Client: The target is an anti-sigma factor antagonist from Verrucomicrobiota: MIEIERPIFSLARRREMHHSRLLTNMSLPSPRNVLPLEGQIDLNVSAKVADSLAQLIKEKPARLVVDLSGVNYIDSSGLAVLINGMRDMEDFGGIFILAGVRDEVRPILESARLENFFLIFPSVDEALAAP

The starting antibody Fv, numbered sequentially along each chain, is: VH: DVQLQESGPSLVKPSQTLSLTCSVTGDSLKYVRWSWIRKFPGNRLEYMGYVATDGYIYYNPSLKSRISITRDTSKNQYYLDLNSVTTEDTATYYCANGGLKYWGQGTLVTVSA VL: DIVLTQSPATLSVTPGNSVSLSCRASQSVIDNLHWYQQKSHESPRLLIKFASTLESGIPSRFSGSGSGTDFTLSINSVETEDFGMYFCQQRMGNKVTFGGGTKLEIK

Predicted complex (target, then binder):
Amino acid sequence: MIEIERPIFSLARRREMHHSRLLTNMSLPSPRNVLPLEGQIDLNVSAKVADSLAQLIKEKPARLVVDLSGVNYIDSSGLAVLINGMRDMEDFGGIFILAGVRDEVRPILESARLENFFLIFPSVDEALAAP
Amino acid sequence: DVQLQESGPSLVKPSQTLSLTCSVTGDSLKYVRWSWIRKFPGNRLEYMGYVATDGYIYYNPSLKSRISITRDTSKNQYYLDLNSVTTEDTATYYCANGGLKYWGQGTLVTVSA
Amino acid sequence: DIVLTQSPATLSVTPGNSVSLSCRASQSVIDNLHWYQQKSHESPRLLIKFASTLESGIPSRFSGSGSGTDFTLSINSVETEDFGMYFCQQRMGNKVTFGGGTKLEIK
Repeated sequence: MIEIERPIFSLARRREMHHSRLLTNMSLPSPRNVLPLEGQIDLNVSAKVADSLAQLIKEKPARLVVDLSGVNYIDSSGLAVLINGMRDMEDFGGIFILAGVRDEVRPILESARLENFFLIFPSVDEALAAP
Repeated sequence: DVQLQESGPSLVKPSQTLSLTCSVTGDSLKYVRWSWIRKFPGNRLEYMGYVATDGYIYYNPSLKSRISITRDTSKNQYYLDLNSVTTEDTATYYCANGGLKYWGQGTLVTVSA
Repeated sequence: DIVLTQSPATLSVTPGNSVSLSCRASQSVIDNLHWYQQKSHESPRLLIKFASTLESGIPSRFSGSGSGTDFTLSINSVETEDFGMYFCQQRMGNKVTFGGGTKLEIK
């Protein structure tokens, strides 16, 4: 987890991450272009997710990967945050990728007709390695 | 703030490789994706693909067996190679940034025997 | 592939009048729909991004509206410099397609 000590999750966290970044960024360096999310992404956390995306996008990475492998639910506020992140990346031509979309979340994307809106990979490793 | 210019031959024979260069000048460092687009006679536009500054590529599936997009970051140049051309590949070829805001002037390539 | 259908194919207008150009997508593109102008012997010029956002430097007589499948480019009080081709363009993931265009010509 890149921003490991501070969960960007809803109230139903993924059973508390035990790999804390209280040791600082230097103890487990994470790609600056990956945002891991966990739990439920709803109105309670959407502002924090938007802020985290804005910080990463400010660096204008060629690829930005949002890791959804720990996410079991996302509502319209969470979807809006992801859509705005994609738009912000497009402004300079960066590539916005969702990775690890779980079976609980996939129908939510499909019902909102977003499954083709985003570039989606099965895993972060595949998203980072893709030619 | 970014200028793009296509260059390359204007005439290519069938079965050969069409090769074009996009030269980028200006404030290009804030843009990470560089695209090729072509316009056929009759005003039909086709997106061909892109290369990103980190090497990520995308090719239109209709072209994927024939297309290669590469880059030389030291020259700030981006290259299109289209193999095994036919007369149906006659078009005006454009390079553009990823947001398709900045376009080159376009270069007409005619495929003819 | 998402097909973008523009109508009308040709639109004749007297300068000073207002017009609307239609772009219909074969499936929802949400608001990832953009409008371009292309005059003879020029490259395409981005007018509107994300359905309704006017690109910097584009005259305010241009506006865009719509979402999902139905989109409109409006030109209020057409000027002689506005004649030319207009294209819509969408992106869903990496897939980009363009409409067939509308020719705006002097009546």

Consultant: Every structure and outcome here is computed, and none is confirmed by experiment.

Client: Is binding impaired by heavy Gly99 to Asn?

Consultant: Not at all; it's predicted to improve. In CDR-H3, glycine only grazes target Glu90, whereas asparagine hydrogen-bonds to the backbone of target Asp91, a plausible source of the gain. Light Phe50 also picks up contact with Glu90. This design becomes the incumbent.

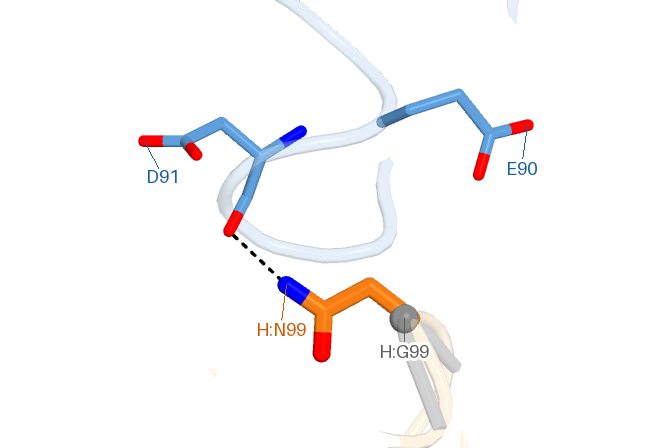
Heavy Gly99 to Asn near Glu90 and Asp91, with the old side chain gray, the new orange and target residues blue. Here and below, any dashes link polar atoms that lie close in one sampled model; the text follows the consensus of the predictions, so the two can differ.

Client: Does heavy Val32 to Phe, with light Met92 to Tyr, make it stick better?

Consultant: No, predicted binding is far worse. Val32 in CDR-H1 sits against target Ala62, Phe92 and Gly93, and Met92 in CDR-L3 against target Asn116 and Phe117. Either ring might crowd its site, but no reliable pose emerges to show that.

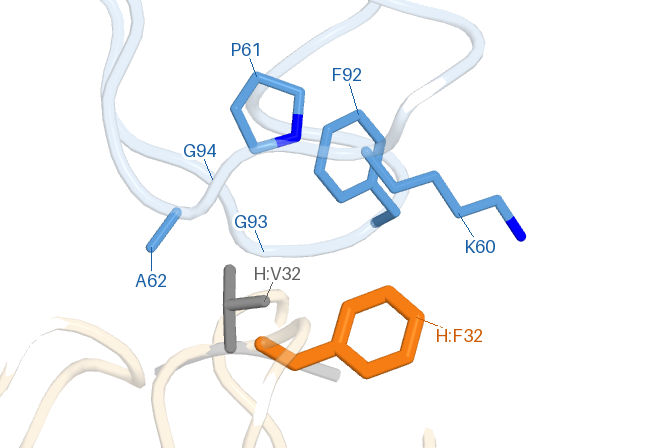
Heavy Val32 to Phe beside target Ala62, Phe92 and Gly93.

Client: Heavy Tyr50 to Met plus light Asp31 to Leu: good idea or bad?

Consultant: Bad; predicted binding drops sharply. The pair removes a ring resting on target Ile95 and a salt bridge to target Arg87, which leucine cannot form. The complex is too uncertain to apportion blame.

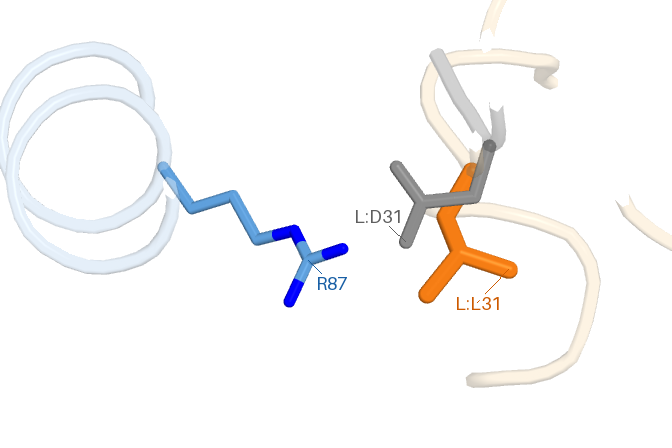
Light Asp31 to Leu, laid onto the earlier pose, near target Arg87.

Client: Is binding impaired by light Met92 to Gln alone?

Consultant: No, it's predicted to be preserved. Glutamine, similarly long and flexible, still lies against target Asn116 and Phe117. Heavy Val32 loses its backbone hydrogen bond to target Phe92, and light Phe50 its contact with target Glu90, at no evident cost. The incumbent stays.

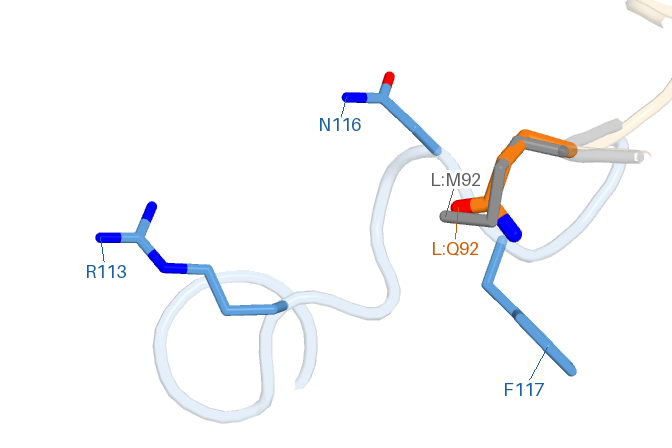
Light Met92 to Gln beside target Asn116 and Phe117.

Client: Does heavy Asn99 to Glu, with light Ile30 to Ala, strengthen binding?

Consultant: No, it's predicted to be much weaker. Glutamate cannot donate asparagine's hydrogen bond and brings negative charge toward target Glu90 and Asp91. Alanine shortens the side chain covering target Leu114 and Phe117. Either could hurt, and the binder's placement becomes uncertain.

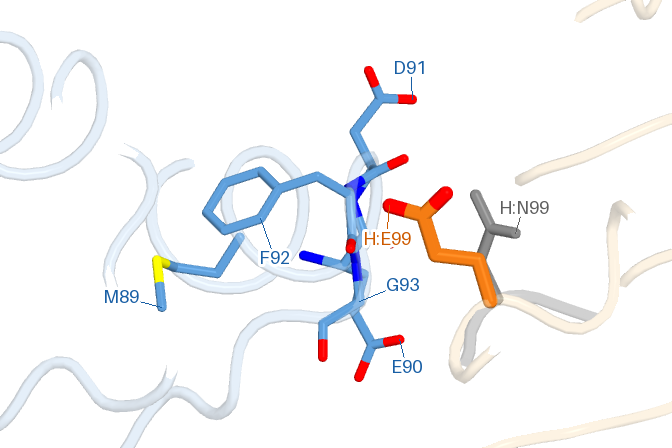
Heavy Asn99 to Glu, laid onto the earlier pose, near target Glu90 and Asp91.

Client: Good or bad idea: heavy Asp54 to Asn?

Consultant: Bad, with a large predicted drop. Asp54 in CDR-H2 touches target Ala62 and forms a salt bridge with target Arg63. Asparagine keeps the shape without the charge and yields no dependable pose, suggesting the bridge matters when nothing replaces it.

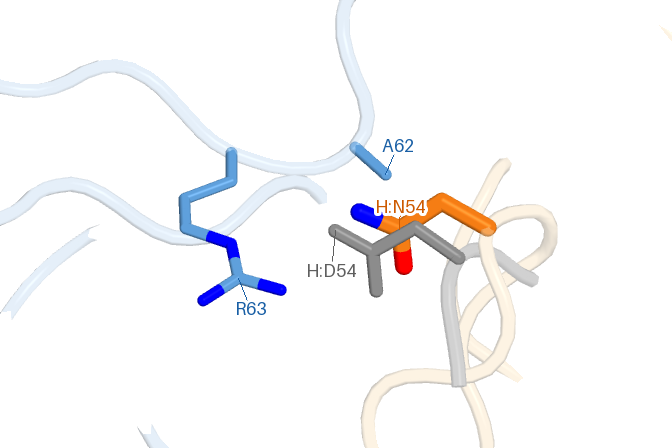
Heavy Asp54 to Asn near target Ala62 and Arg63.

Client: Is binding impaired by heavy Asp54 to Glu with light Asn32 to Arg?

Consultant: Yes, severely, in the prediction. The longer acid loses target Arg63 and only brushes Ala62. Arginine keeps asparagine's contact with target Phe117, adding Met86 and a salt bridge to Glu90. But the pose shifts, and light Gly93 loses its backbone hydrogen bonds to target Asn116 and Phe117. The new bridge apparently cannot compensate.

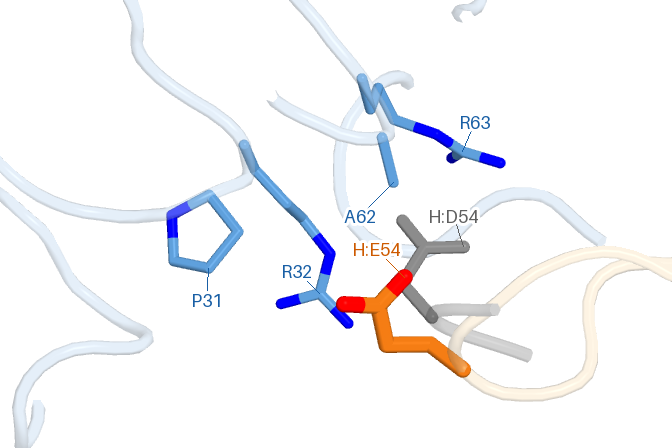
Heavy Asp54 to Glu near target Ala62 and Arg63.

Client: Does light Asn32 to Ala, with light Gly93 to Ser, help it stick?

Consultant: No, modelled binding is far worse. Alanine hardly reaches target Phe117, where asparagine made contact. Serine loses glycine's backbone hydrogen bonds to target Asn116 and Phe117. The loop may need glycine's flexibility, though this round cannot separate the changes.

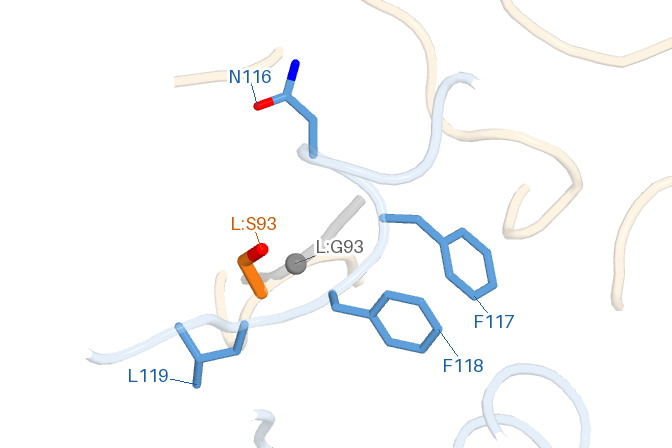
Light Gly93 to Ser near target Asn116, Phe117, Phe118 and Leu119.

Client: Heavy Arg33 to Tyr plus light Asp31 to Glu: good or bad?

Consultant: Bad; predicted affinity falls. Glutamate preserves the bridge to target Arg87. Tyrosine lies against target Gly93, Gly94 and Ile95, but lacks arginine's hydrogen bonds to those glycines' backbones and its bridge to Glu90. Heavy Tyr31 and Val32 also leave target Phe92. That makes tyrosine the likelier cause, though unproven.

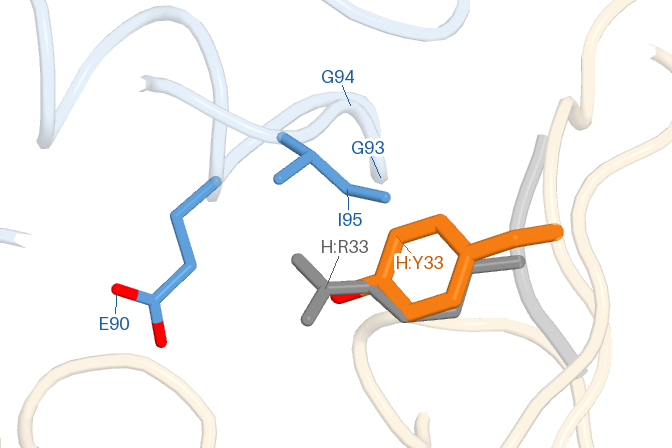
Heavy Arg33 to Tyr near target Glu90, Gly93, Gly94 and Ile95.

Client: Is binding impaired by heavy Gly55 to Tyr with light Gln27 to Trp?

Consultant: Yes, the predicted loss is large. Tyrosine, like glycine, only skims target Pro131. Tryptophan trades a faint touch on target Asn116 for packing against Arg113. Light Gly93 loses its hydrogen bond to Asn116, and light Phe50 leaves target Glu90, but these contacts don't fully explain such a fall.

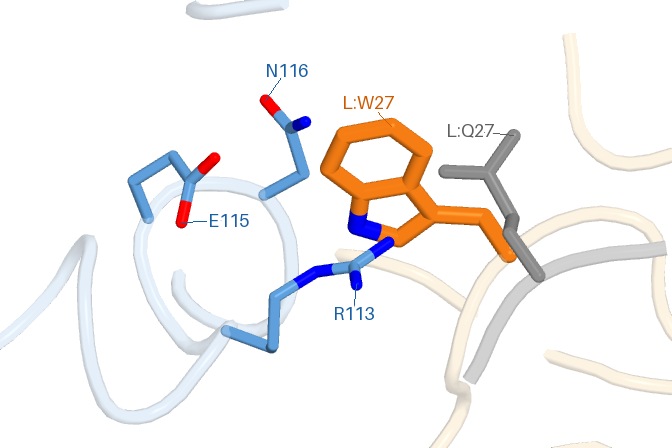
Light Gln27 to Trp near target Arg113, Glu115 and Asn116.

Client: Does heavy Asn99 to Phe, with light Ile30 to Asn, improve binding?

Consultant: No, it's expected to be much worse. Phenylalanine cannot supply the side-chain hydrogen bond to target Asp91, and asparagine puts a polar group by hydrophobic target Leu114 and Phe117. Without a trustworthy pose, both remain suspects.

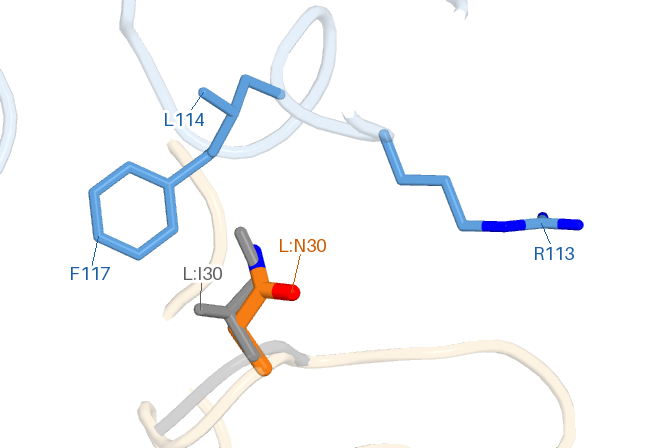
Light Ile30 to Asn near target Arg113, Leu114 and Phe117.

Client: Heavy Val32 to Leu: good idea or bad?

Consultant: Bad; computed binding drops. Leucine still meets target Ala62 and Phe92, but loses valine's contact with Gly93 and the backbone hydrogen bond to Phe92. As with phenylalanine earlier, the site may favor something more compact.

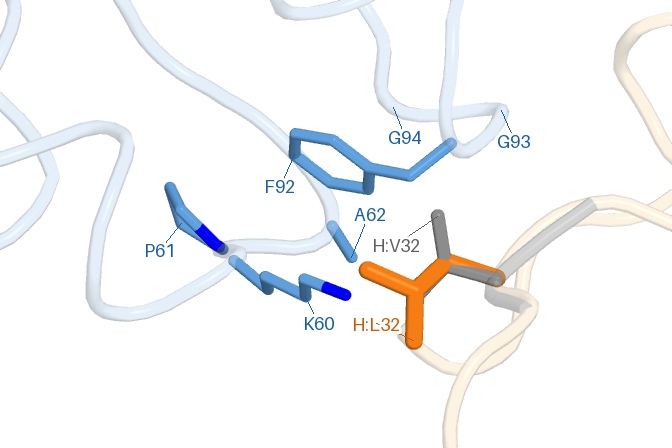
Heavy Val32 to Leu beside target Ala62, Phe92 and Gly93.

Client: Is binding impaired by heavy Tyr50 to His with heavy Asp54 to Leu?

Consultant: Yes, greatly, by prediction. Histidine offers target Ile95 a smaller, more polar ring, and leucine cannot form a salt bridge with target Arg63. No convincing pose remains to distinguish their effects.

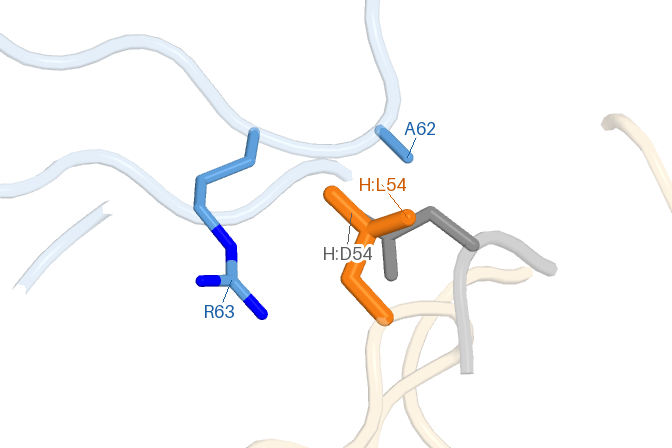
Heavy Asp54 to Leu near target Ala62 and Arg63.

Client: Does heavy Tyr50 to Phe, with light Met92 to Gln, make it stick better?

Consultant: Yes, predicted binding improves, and both changes enter the incumbent. Phenylalanine keeps the contact with target Ile95, and glutamine those with target Asn116 and Phe117. Since glutamine alone was neutral, phenylalanine appears to make the difference. The contacts don't show why; perhaps dropping the hydroxyl suits a hydrophobic neighbor.

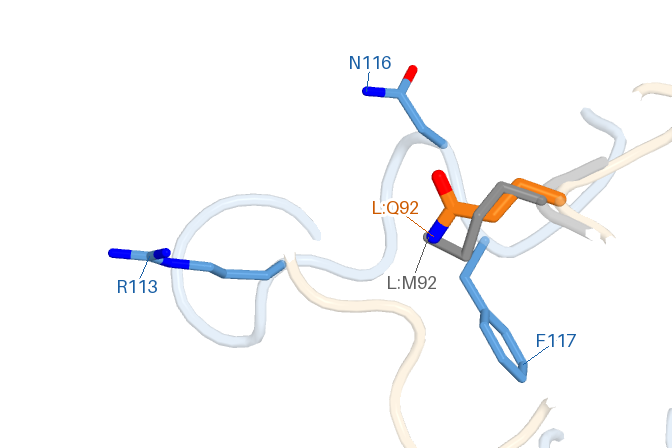
Light Met92 to Gln beside target Arg113, Asn116 and Phe117.

Client: Heavy Asp54 to Phe plus heavy Gly98 to Thr: good or bad?

Consultant: Neither; predicted binding holds steady, and the incumbent stays. Phenylalanine forfeits the salt bridge but spreads across target Ala62, Arg63 and Ile95. Threonine reaches target Phe92, where glycine only grazed Gly93, while heavy Tyr31 and Val32 lose Phe92. New packing may offset the losses, so the bridge seems replaceable in this combination.

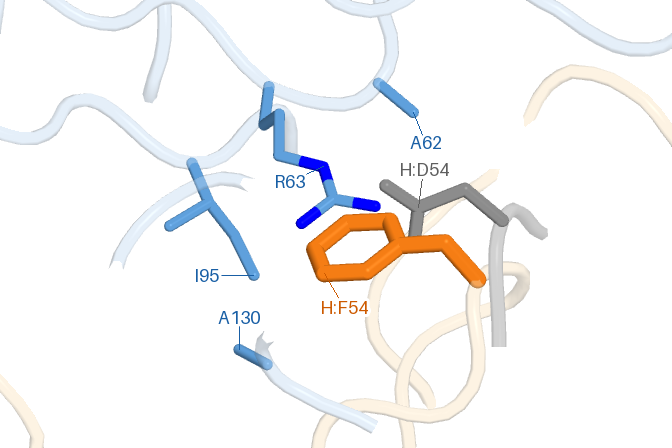
Heavy Asp54 to Phe near target Ala62, Arg63, Ile95 and Ala130.

Client: Is binding impaired by heavy Val32 to Pro with heavy Ala52 to Val?

Consultant: Not at all; it's predicted to be enhanced, and both are kept. Compact proline retains target Ala62, Phe92 and Gly93. Val52 packs against target Ala62 and Ile95, where alanine scarcely reached Ile95. Heavy Asn99 moves its hydrogen bond to the backbone of target Glu90, and light Arg91 loses its bridge to that residue. Fuller packing or a stiffer loop could explain the gain, but neither change is isolated.

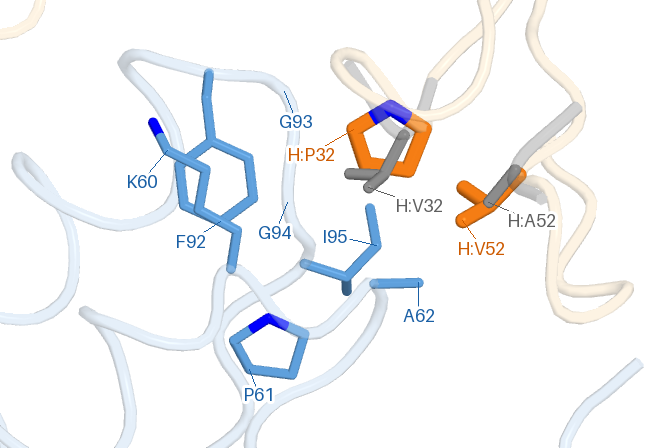
Heavy Val32 to Pro and Ala52 to Val near target Ala62, Phe92, Gly93 and Ile95.

Client: Which design is best overall?

Consultant: That one, with a confidently modelled interface and far better predicted binding than the start. It carries heavy Pro32, Phe50, Val52 and Asn99, plus light Gln92: VH: DVQLQESGPSLVKPSQTLSLTCSVTGDSLKYPRWSWIRKFPGNRLEYMGFVVTDGYIYYNPSLKSRISITRDTSKNQYYLDLNSVTTEDTATYYCANGNLKYWGQGTLVTVSA VL: DIVLTQSPATLSVTPGNSVSLSCRASQSVIDNLHWYQQKSHESPRLLIKFASTLESGIPSRFSGSGSGTDFTLSINSVETEDFGMYFCQQRQGNKVTFGGGTKLEIK

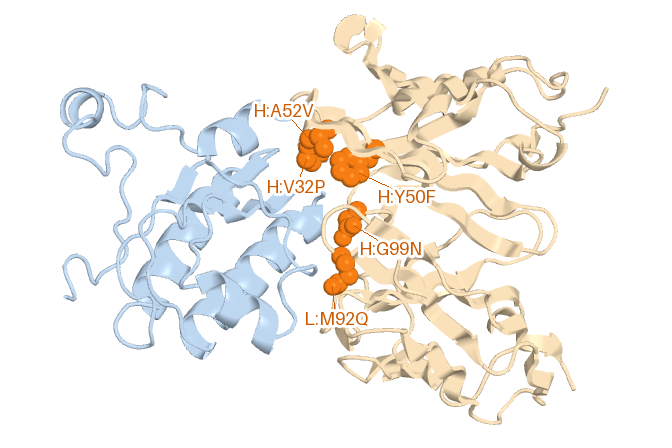
The final complex, target pale blue and binder pale orange, with side chains that differ from the start as orange spheres.

Client: What does this target want from a binder?

Consultant: The predictions favor close hydrophobic packing around target Ala62, Phe92 and Ile95: compact residues at heavy 32 and 52, and phenylalanine at heavy 50, with heavy Tyr31 and Tyr56 alongside. They favor hydrogen bonds to exposed target backbone, from heavy Arg33 to Gly93 and Gly94, heavy Asn99 to Glu90, and light Gly93 to Asn116 and Phe117.

The best design also covers target Leu114 and Phe117 with light Ile30, and pairs heavy Asp54 with target Arg63, light Asp31 with target Arg87, and light Lys49 with target Asp91. Light 92 accepts methionine or glutamine.

The predictions argue against enlarging heavy 32 or giving up the Asp54 bridge without compensating packing. Replacing heavy Arg33, heavy Asn99, light Ile30 or light Gly93 also looks risky, though that evidence comes only from paired changes.